The target is an Fe2OG dioxygenase domain-containing protein from Bacteroidota, or possibly one domain of it.

Target sequence: MPEGFYYYPDFISQAEEQQLMEIIQQIELHAMVFHQYTAKRKVASFGYDYNFSTRKITKGISIPETFNWIIDRVSEQLMVSRDQIAELLVTEYPVGSVINWHRDAPPFESIAGISLGIDCIFKLRPYEKSLQSRKSIISLPVRQRSLYIMQGPARTDWEHSTAPITDIRYSITFRTLKPG

Starting minibinder, 73 residues: MYTPEEVPNLSDEELKESKKVVDARIVDLLDISSGTSVGDLQLPDDLQKEFFELFELAQAMLKEFEKRERERQ

Backbone model:
Amino acid sequence: MPEGFYYYPDFISQAEEQQLMEIIQQIELHAMVFHQYTAKRKVASFGYDYNFSTRKITKGISIPETFNWIIDRVSEQLMVSRDQIAELLVTEYPVGSVINWHRDAPPFESIAGISLGIDCIFKLRPYEKSLQSRKSIISLPVRQRSLYIMQGPARTDWEHSTAPITDIRYSITFRTLKPG
Amino acid sequence: MYTPEEVPNLSDEELKESKKVVDARIVDLLDISSGTSVGDLQLPDDLQKEFFELFELAQAMLKEFEKRERERQ
């Protein structure tokens, strides 16, 4: 595994997963709309928002207090204070969903994610093209109810993508901001 | 498949079927992007080029549909 990538299977219980799913059911999720086109993936973002066009952080909708208990758990695992969790993103992925190779947006320092509903295959590869090959690709089954963390080199020097999923998947992603 | 310049010459059936294919591909490209809004669309250069070329074609098709609708009135 890349330095700075950490994986904790069974981070939350089945009962805790059910609690998070019930919270998600109360949230209005939105698809990306581009002119007459509507994407299938739905999201809700809370806390600070990053705009790629302006490269600015703005304060958005506050993180619902119903997430406080999971923020406490995740921030403890990240070894940060809970108020360093700047963004909480809820995502619903449709059947067959693939997210192409990327790194998370530049202002974020540490990334943590909880997978809900079903397992997902994460793929990791070096960002530097001269280091990319089939042998440099790492595949990791990210199980439902697990926590993954991307810090340091794993956050900056590696890209990640997902393999096609066989059922609807949910994730909750937690992000801290870089200092300064 | 077609260029925007070819769109006015398509039959009604060709236009309908081609628009369906183009629209489906545009939605697929939106969904594999890691962004959460249009300003945050993150795709490799070749897919990003394909996305905007398809969008240009789709806009030409939409204009042609509207033109044919006006001509039926």

The site is mostly loops: target M32 to R41, F52, and V98 to R103, with V43 and L89 on strands and K129 on a helix. The binder meets it with its second and third helices and the loop between them. All structures are computed, and each effect comes from comparing predicted interfaces rather than from measurement. Each candidate is built on the current lead, initially the starting design.

## Candidate 1: positions 31 and 55

The edits are D to N at position 31, in the second helix, and F to Y at position 55, in the third. Binder D31 touches target A39, K40 and R41, while binder F55 lies against target F34, H35 and Y37. The pair seems to help predicted binding and is carried forward. Binder N31 keeps hydrogen bonds to target K40 and R41, the tyrosine retains the old ring's partners, and binder L30 gains target Y37, T38 and A39. Neither edit can be credited alone.

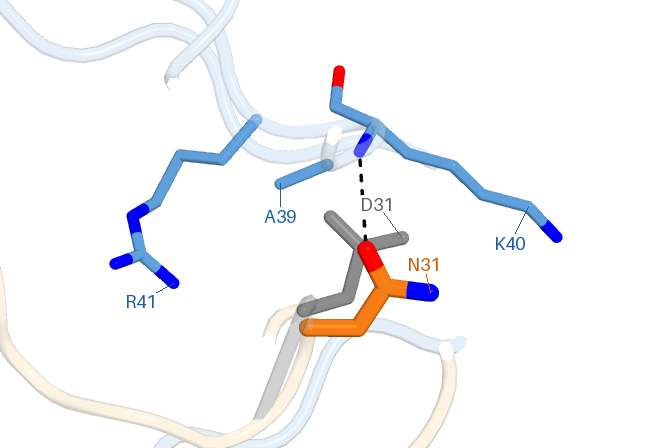
D to N at position 31 beside target A39, K40 and R41, with the old side chain gray, the new one orange and target residues blue. The close-ups each come from a single predicted structure, whose polar contacts are dashed; the text follows the consensus of the predictions, so the two can differ.

## Candidate 2: positions 32 and 39

I to S at position 32, ending the second helix, comes with G to D at position 39, in the loop. Binder I32 rests on target N100 and shares a backbone hydrogen bond with it; the glycine grazes target V33, F34 and S53. The predicted effect on binding is about neutral, so the current lead stays. Serine adds a side-chain hydrogen bond to target N100, perhaps just offsetting lost packing, while aspartate makes little contact.

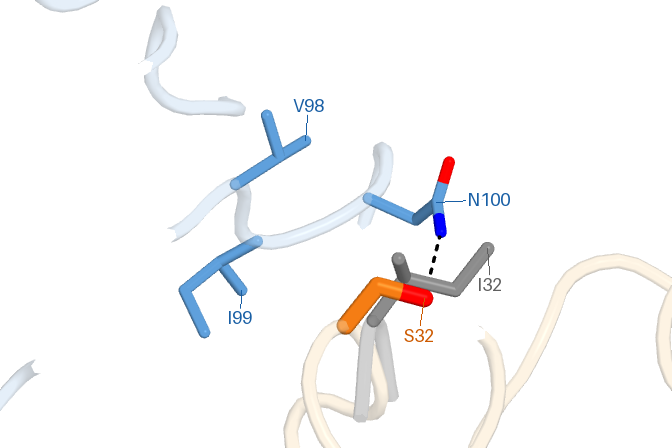
I to S at position 32 beside target V98, I99 and N100.

## Candidate 3: position 32

I to E at position 32 replaces the same isoleucine against target N100. By prediction, this may make the binder more potent than the current lead, and the edit is kept. Glutamate retains the backbone bond and adds a side-chain hydrogen bond to that asparagine. Serine does so too, so glutamate's reach or charge may matter.

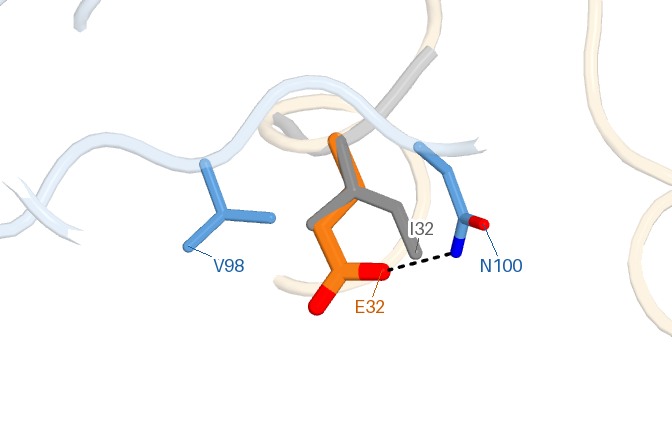
I to E at position 32 beside target V98 and N100.

## Candidate 4: position 34

S to L at position 34 changes a loop residue resting on target H102. The model estimates that this greatly diminishes binding, and it is dropped. Leucine touches target F52 as well as H102, but binder Q42 loses its packing on that histidine. The extra bulk may disturb the loop's fit.

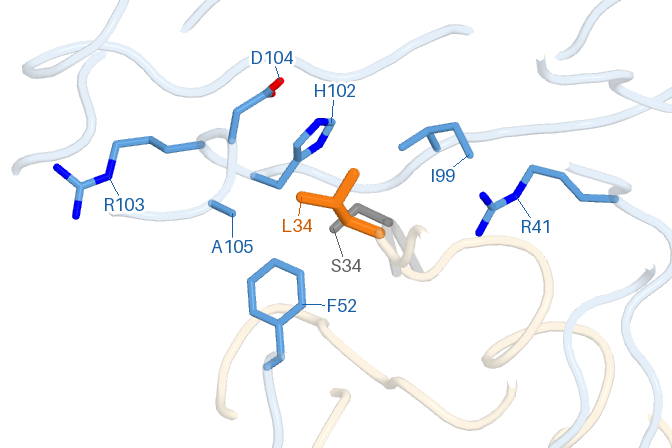
S to L at position 34 near target R41, F52 and H102.

## Candidate 5: positions 30 and 32

L to M at position 30 accompanies E to Q at position 32. The leucine, in the second helix, nestles among target M32, F34, Y37, T38 and A39, and the glutamate bonds to target N100. The expectation is that the pair weakens binding, so neither is kept. Both replacements retain these contacts and methionine adds target V33, but binder Q42 loses target H102 and R103. Either edit could be responsible.

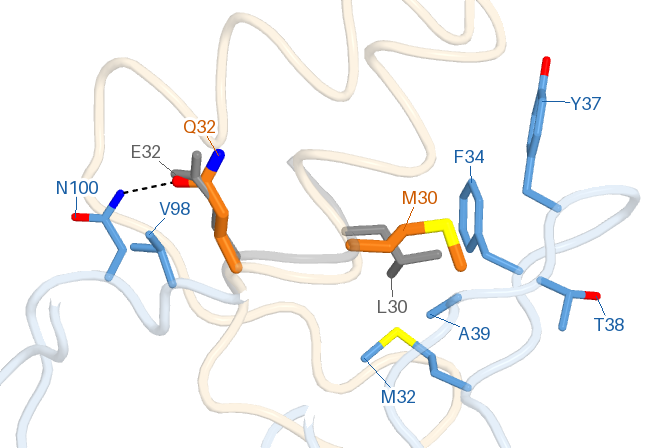
L to M at position 30 and E to Q at position 32 near target M32, F34, Y37 and N100.

## Candidate 6: position 38

V to E at position 38 alters a loop residue touching target F34. It seems to help binding in the model and joins the current lead. Glutamate keeps that contact while packing against and hydrogen bonding to target H35, and binder L30 and S33 gain hydrogen bonds to target R41. Its carbon stem probably stands in for valine while its tip reaches a polar partner.

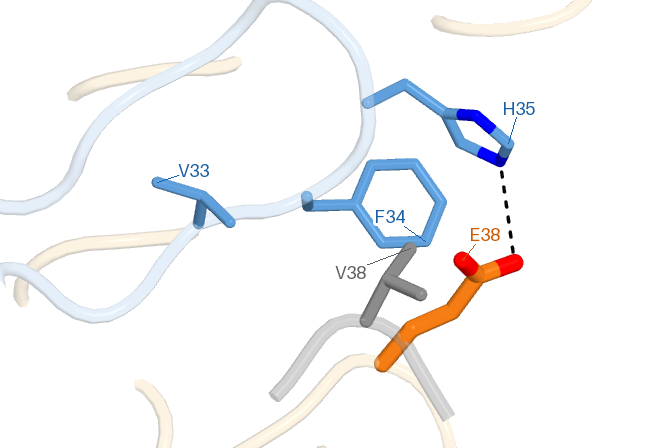
V to E at position 38 beside target V33, F34 and H35.

## Candidate 7: positions 32 and 55

E to N at position 32 is paired with Y to R at position 55. The glutamate bonds to target N100, and the tyrosine covers target F34, H35 and Y37. The computed effect on binding is strongly detrimental, and both are discarded. Asparagine keeps only the backbone bond; arginine bonds to target H35 but leaves Y37. Shorter reach, loss of the ring, or both could explain the drop.

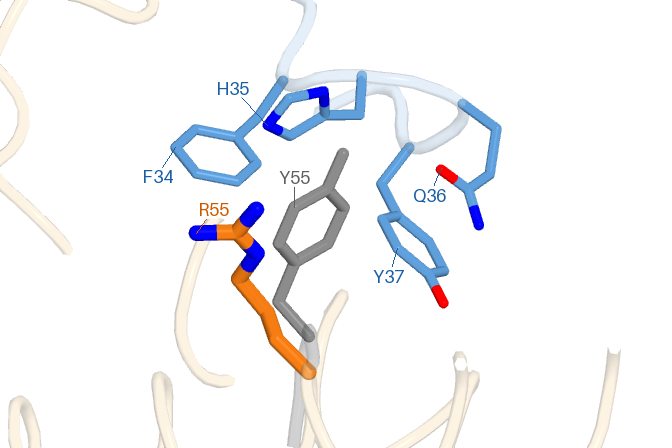
Y to R at position 55 beside target F34, H35, Q36 and Y37.

## Candidate 8: position 51

F to D at position 51 replaces a third-helix ring lying against target F34. The prediction suggests a far less potent binder, so the current lead stands. Aspartate finds no stable contact, the binder shifts, and two hydrogen bonds to target R41 disappear. A short, charged group probably cannot supply the nonpolar cover this spot needs.

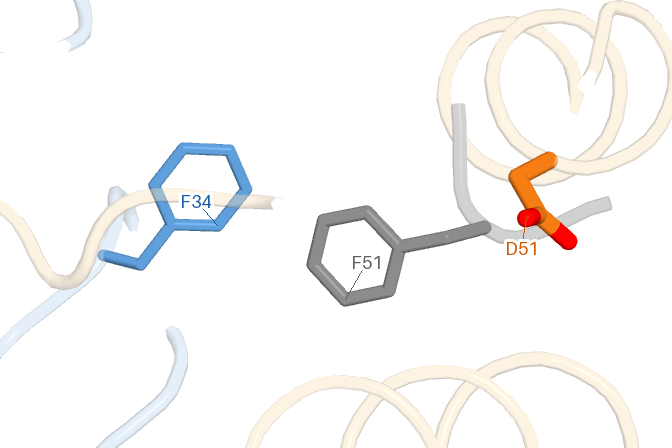
F to D at position 51 beside target F34.

## Candidate 9: position 26

I to L at position 26 changes a second-helix contact with target Y37. The model estimates essentially unchanged binding, and the edit is not adopted. Leucine touches the same ring, suggesting that either hydrophobic shape serves.

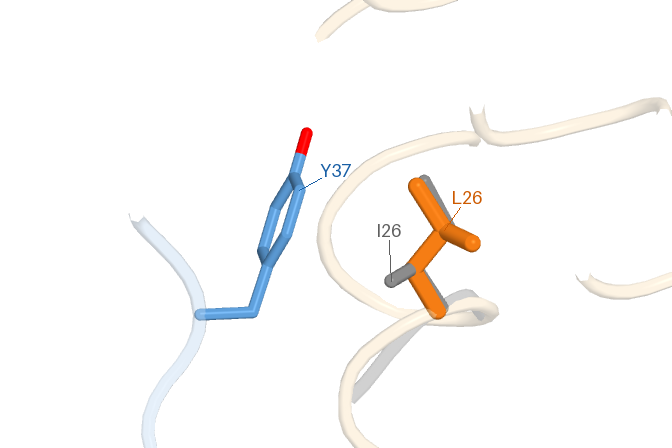
I to L at position 26 beside target Y37.

## Candidate 10: position 31

N to W at position 31 replaces the asparagine that hydrogen bonds to target K40 and R41. This is expected to weaken binding greatly and is rejected. The model cannot place the binder reliably, so there are no new contacts to interpret. Tryptophan may be too large to sit so near the target backbone.

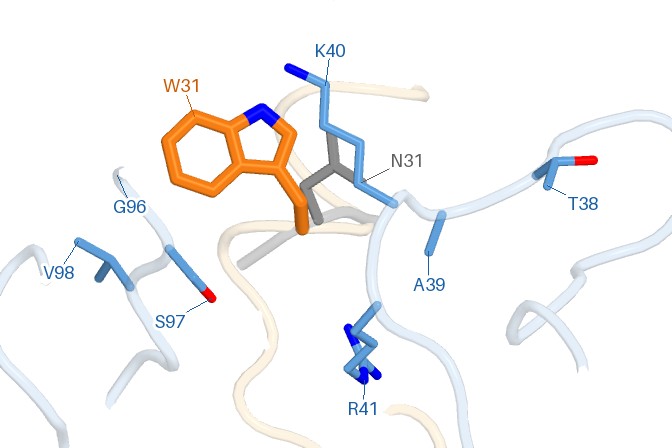
N to W at position 31, overlaid on the current lead's pose, near target A39, K40, R41 and V98.

## Candidate 11: positions 36 and 59

T to I at position 36 comes with Q to M at position 59. The loop threonine touches target V43 and L89, and the third-helix glutamine hydrogen bonds to target Q36. The pair seems not to matter for predicted binding and is left out. Isoleucine keeps both contacts, while methionine only brushes target Q36. That hydrogen bond may be dispensable, unless the edits offset each other.

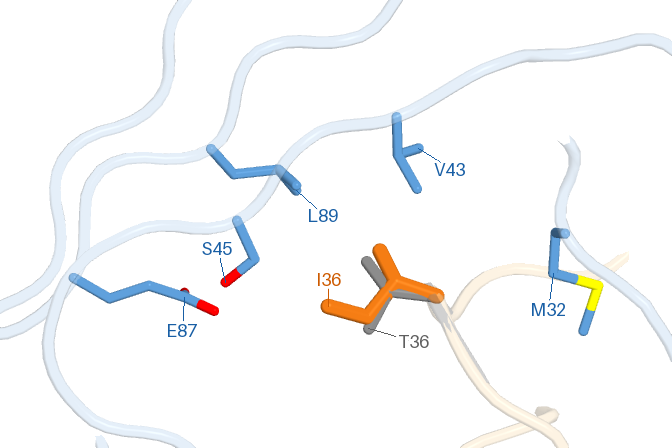
T to I at position 36 near target M32, V43 and L89.

## Candidate 12: position 51

F to Y at position 51 adds a hydroxyl to the ring facing target F34. The modelled effect on binding is severely detrimental, so phenylalanine stays. Tyrosine keeps that contact and hydrogen bonds to target H35, yet binder L30 loses target M32, and two bonds to target R41 vanish. Accommodating the hydroxyl may disturb the wider fit; together with the aspartate result, this suggests a nonpolar position.

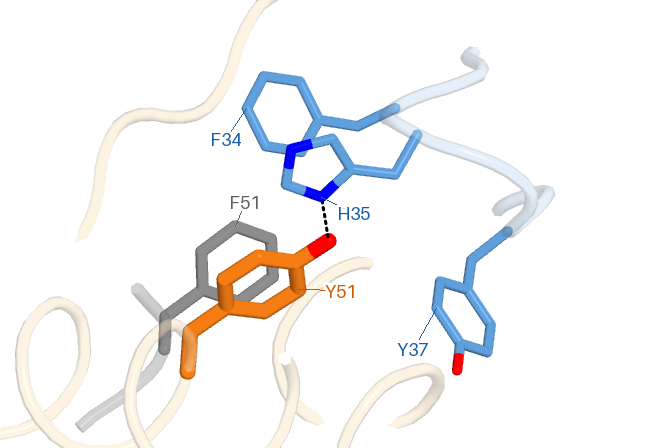
F to Y at position 51 beside target F34, H35 and Y37.

## Candidate 13: position 33

S to Y at position 33 replaces a loop serine whose backbone and side chain both hydrogen bond to target R41. As modelled, this may leave the binder far less potent than the current lead, and it is dropped. Tyrosine engages target N100 instead, the binder moves, and binder G35 also loses its bond to target R41. The ring probably cannot fit where serine sits.

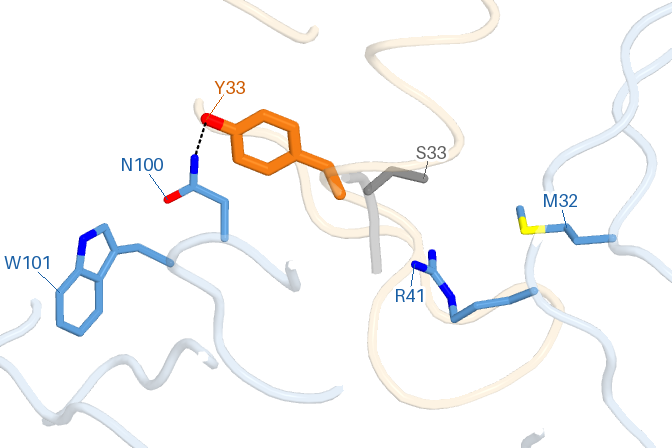
S to Y at position 33 near target M32, R41, N100 and W101.

## Candidate 14: position 39

G to K at position 39 adds a side chain where the loop skims target F52. The model estimates little change in binding, so glycine remains. Lysine touches target N51 and makes a backbone hydrogen bond with target F52, while binder E38 loses its packing on target H35. The gains and loss may cancel.

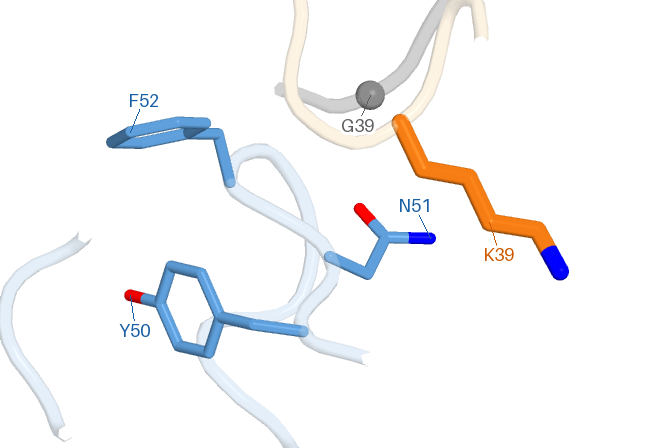
G to K at position 39 beside target Y50, N51 and F52.

## Candidate 15: position 30

L to F at position 30 enlarges the residue among target M32, F34, Y37, T38 and A39. The expectation is weaker binding, and leucine is retained. Phenylalanine adds target V33, but its backbone and the side chain of binder S33 lose hydrogen bonds to target R41. The ring may nudge its neighbours out of place.

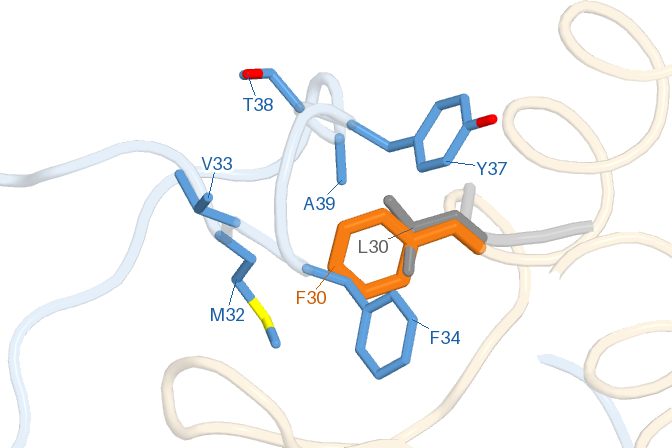
L to F at position 30 among target M32, V33, F34 and Y37.

## Candidate 16: position 23

D to T at position 23 changes a second-helix residue that both touches and hydrogen bonds to target Y37. It seems to hurt predicted binding badly and is not kept. Threonine still touches the ring but loses the bond, and binder L30 and N31 shed contacts too. The carboxylate probably helps anchor this helix.

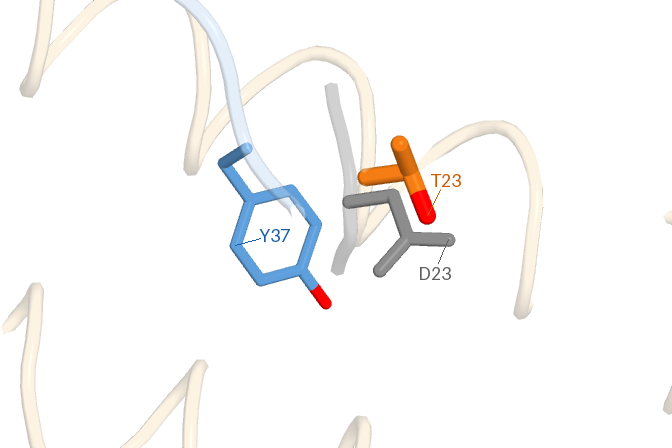
D to T at position 23 beside target Y37.

## The resulting design and what the target wants

Candidate 6 is the best overall, with predicted binding far better than the start. It carries D to N at position 31, I to E at position 32, V to E at position 38 and F to Y at position 55.

Final sequence: MYTPEEVPNLSDEELKESKKVVDARIVDLLNESSGTSEGDLQLPDDLQKEFFELYELAQAMLKEFEKRERERQ

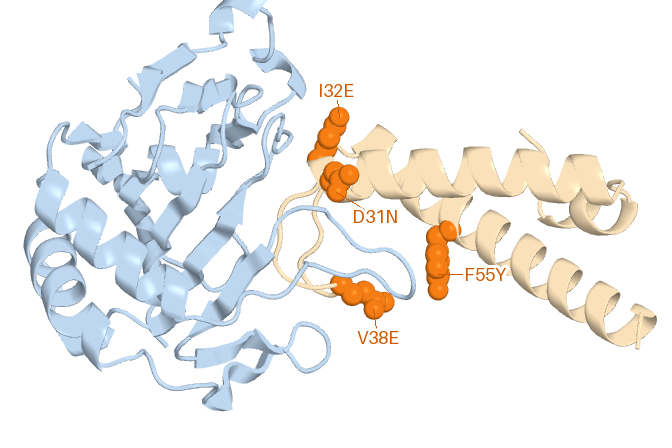
The whole final complex, with the target pale blue, the binder pale orange and side chains that differ from the start as orange spheres.

The predictions favor nonpolar cover over target F34 and Y37: leucine at binder position 30, phenylalanine at 51 and an aromatic ring at 55. Around it they favor hydrogen bonds from binder D23 to target Y37, binder E38 to target H35 and binder E32 to target N100, with compact binder N31 and S33 holding target K40 and R41. Binder positions 26, 36, 39 and 59 appear tolerant of the replacements tried, though some come only in pairs.

The predictions argue against bulk at binder positions 31, 33 and 34, phenylalanine at 30, polar groups at 51 and threonine at 23. A new local contact is no sure gain, particularly when it comes at the cost of hydrogen bonds to target R41.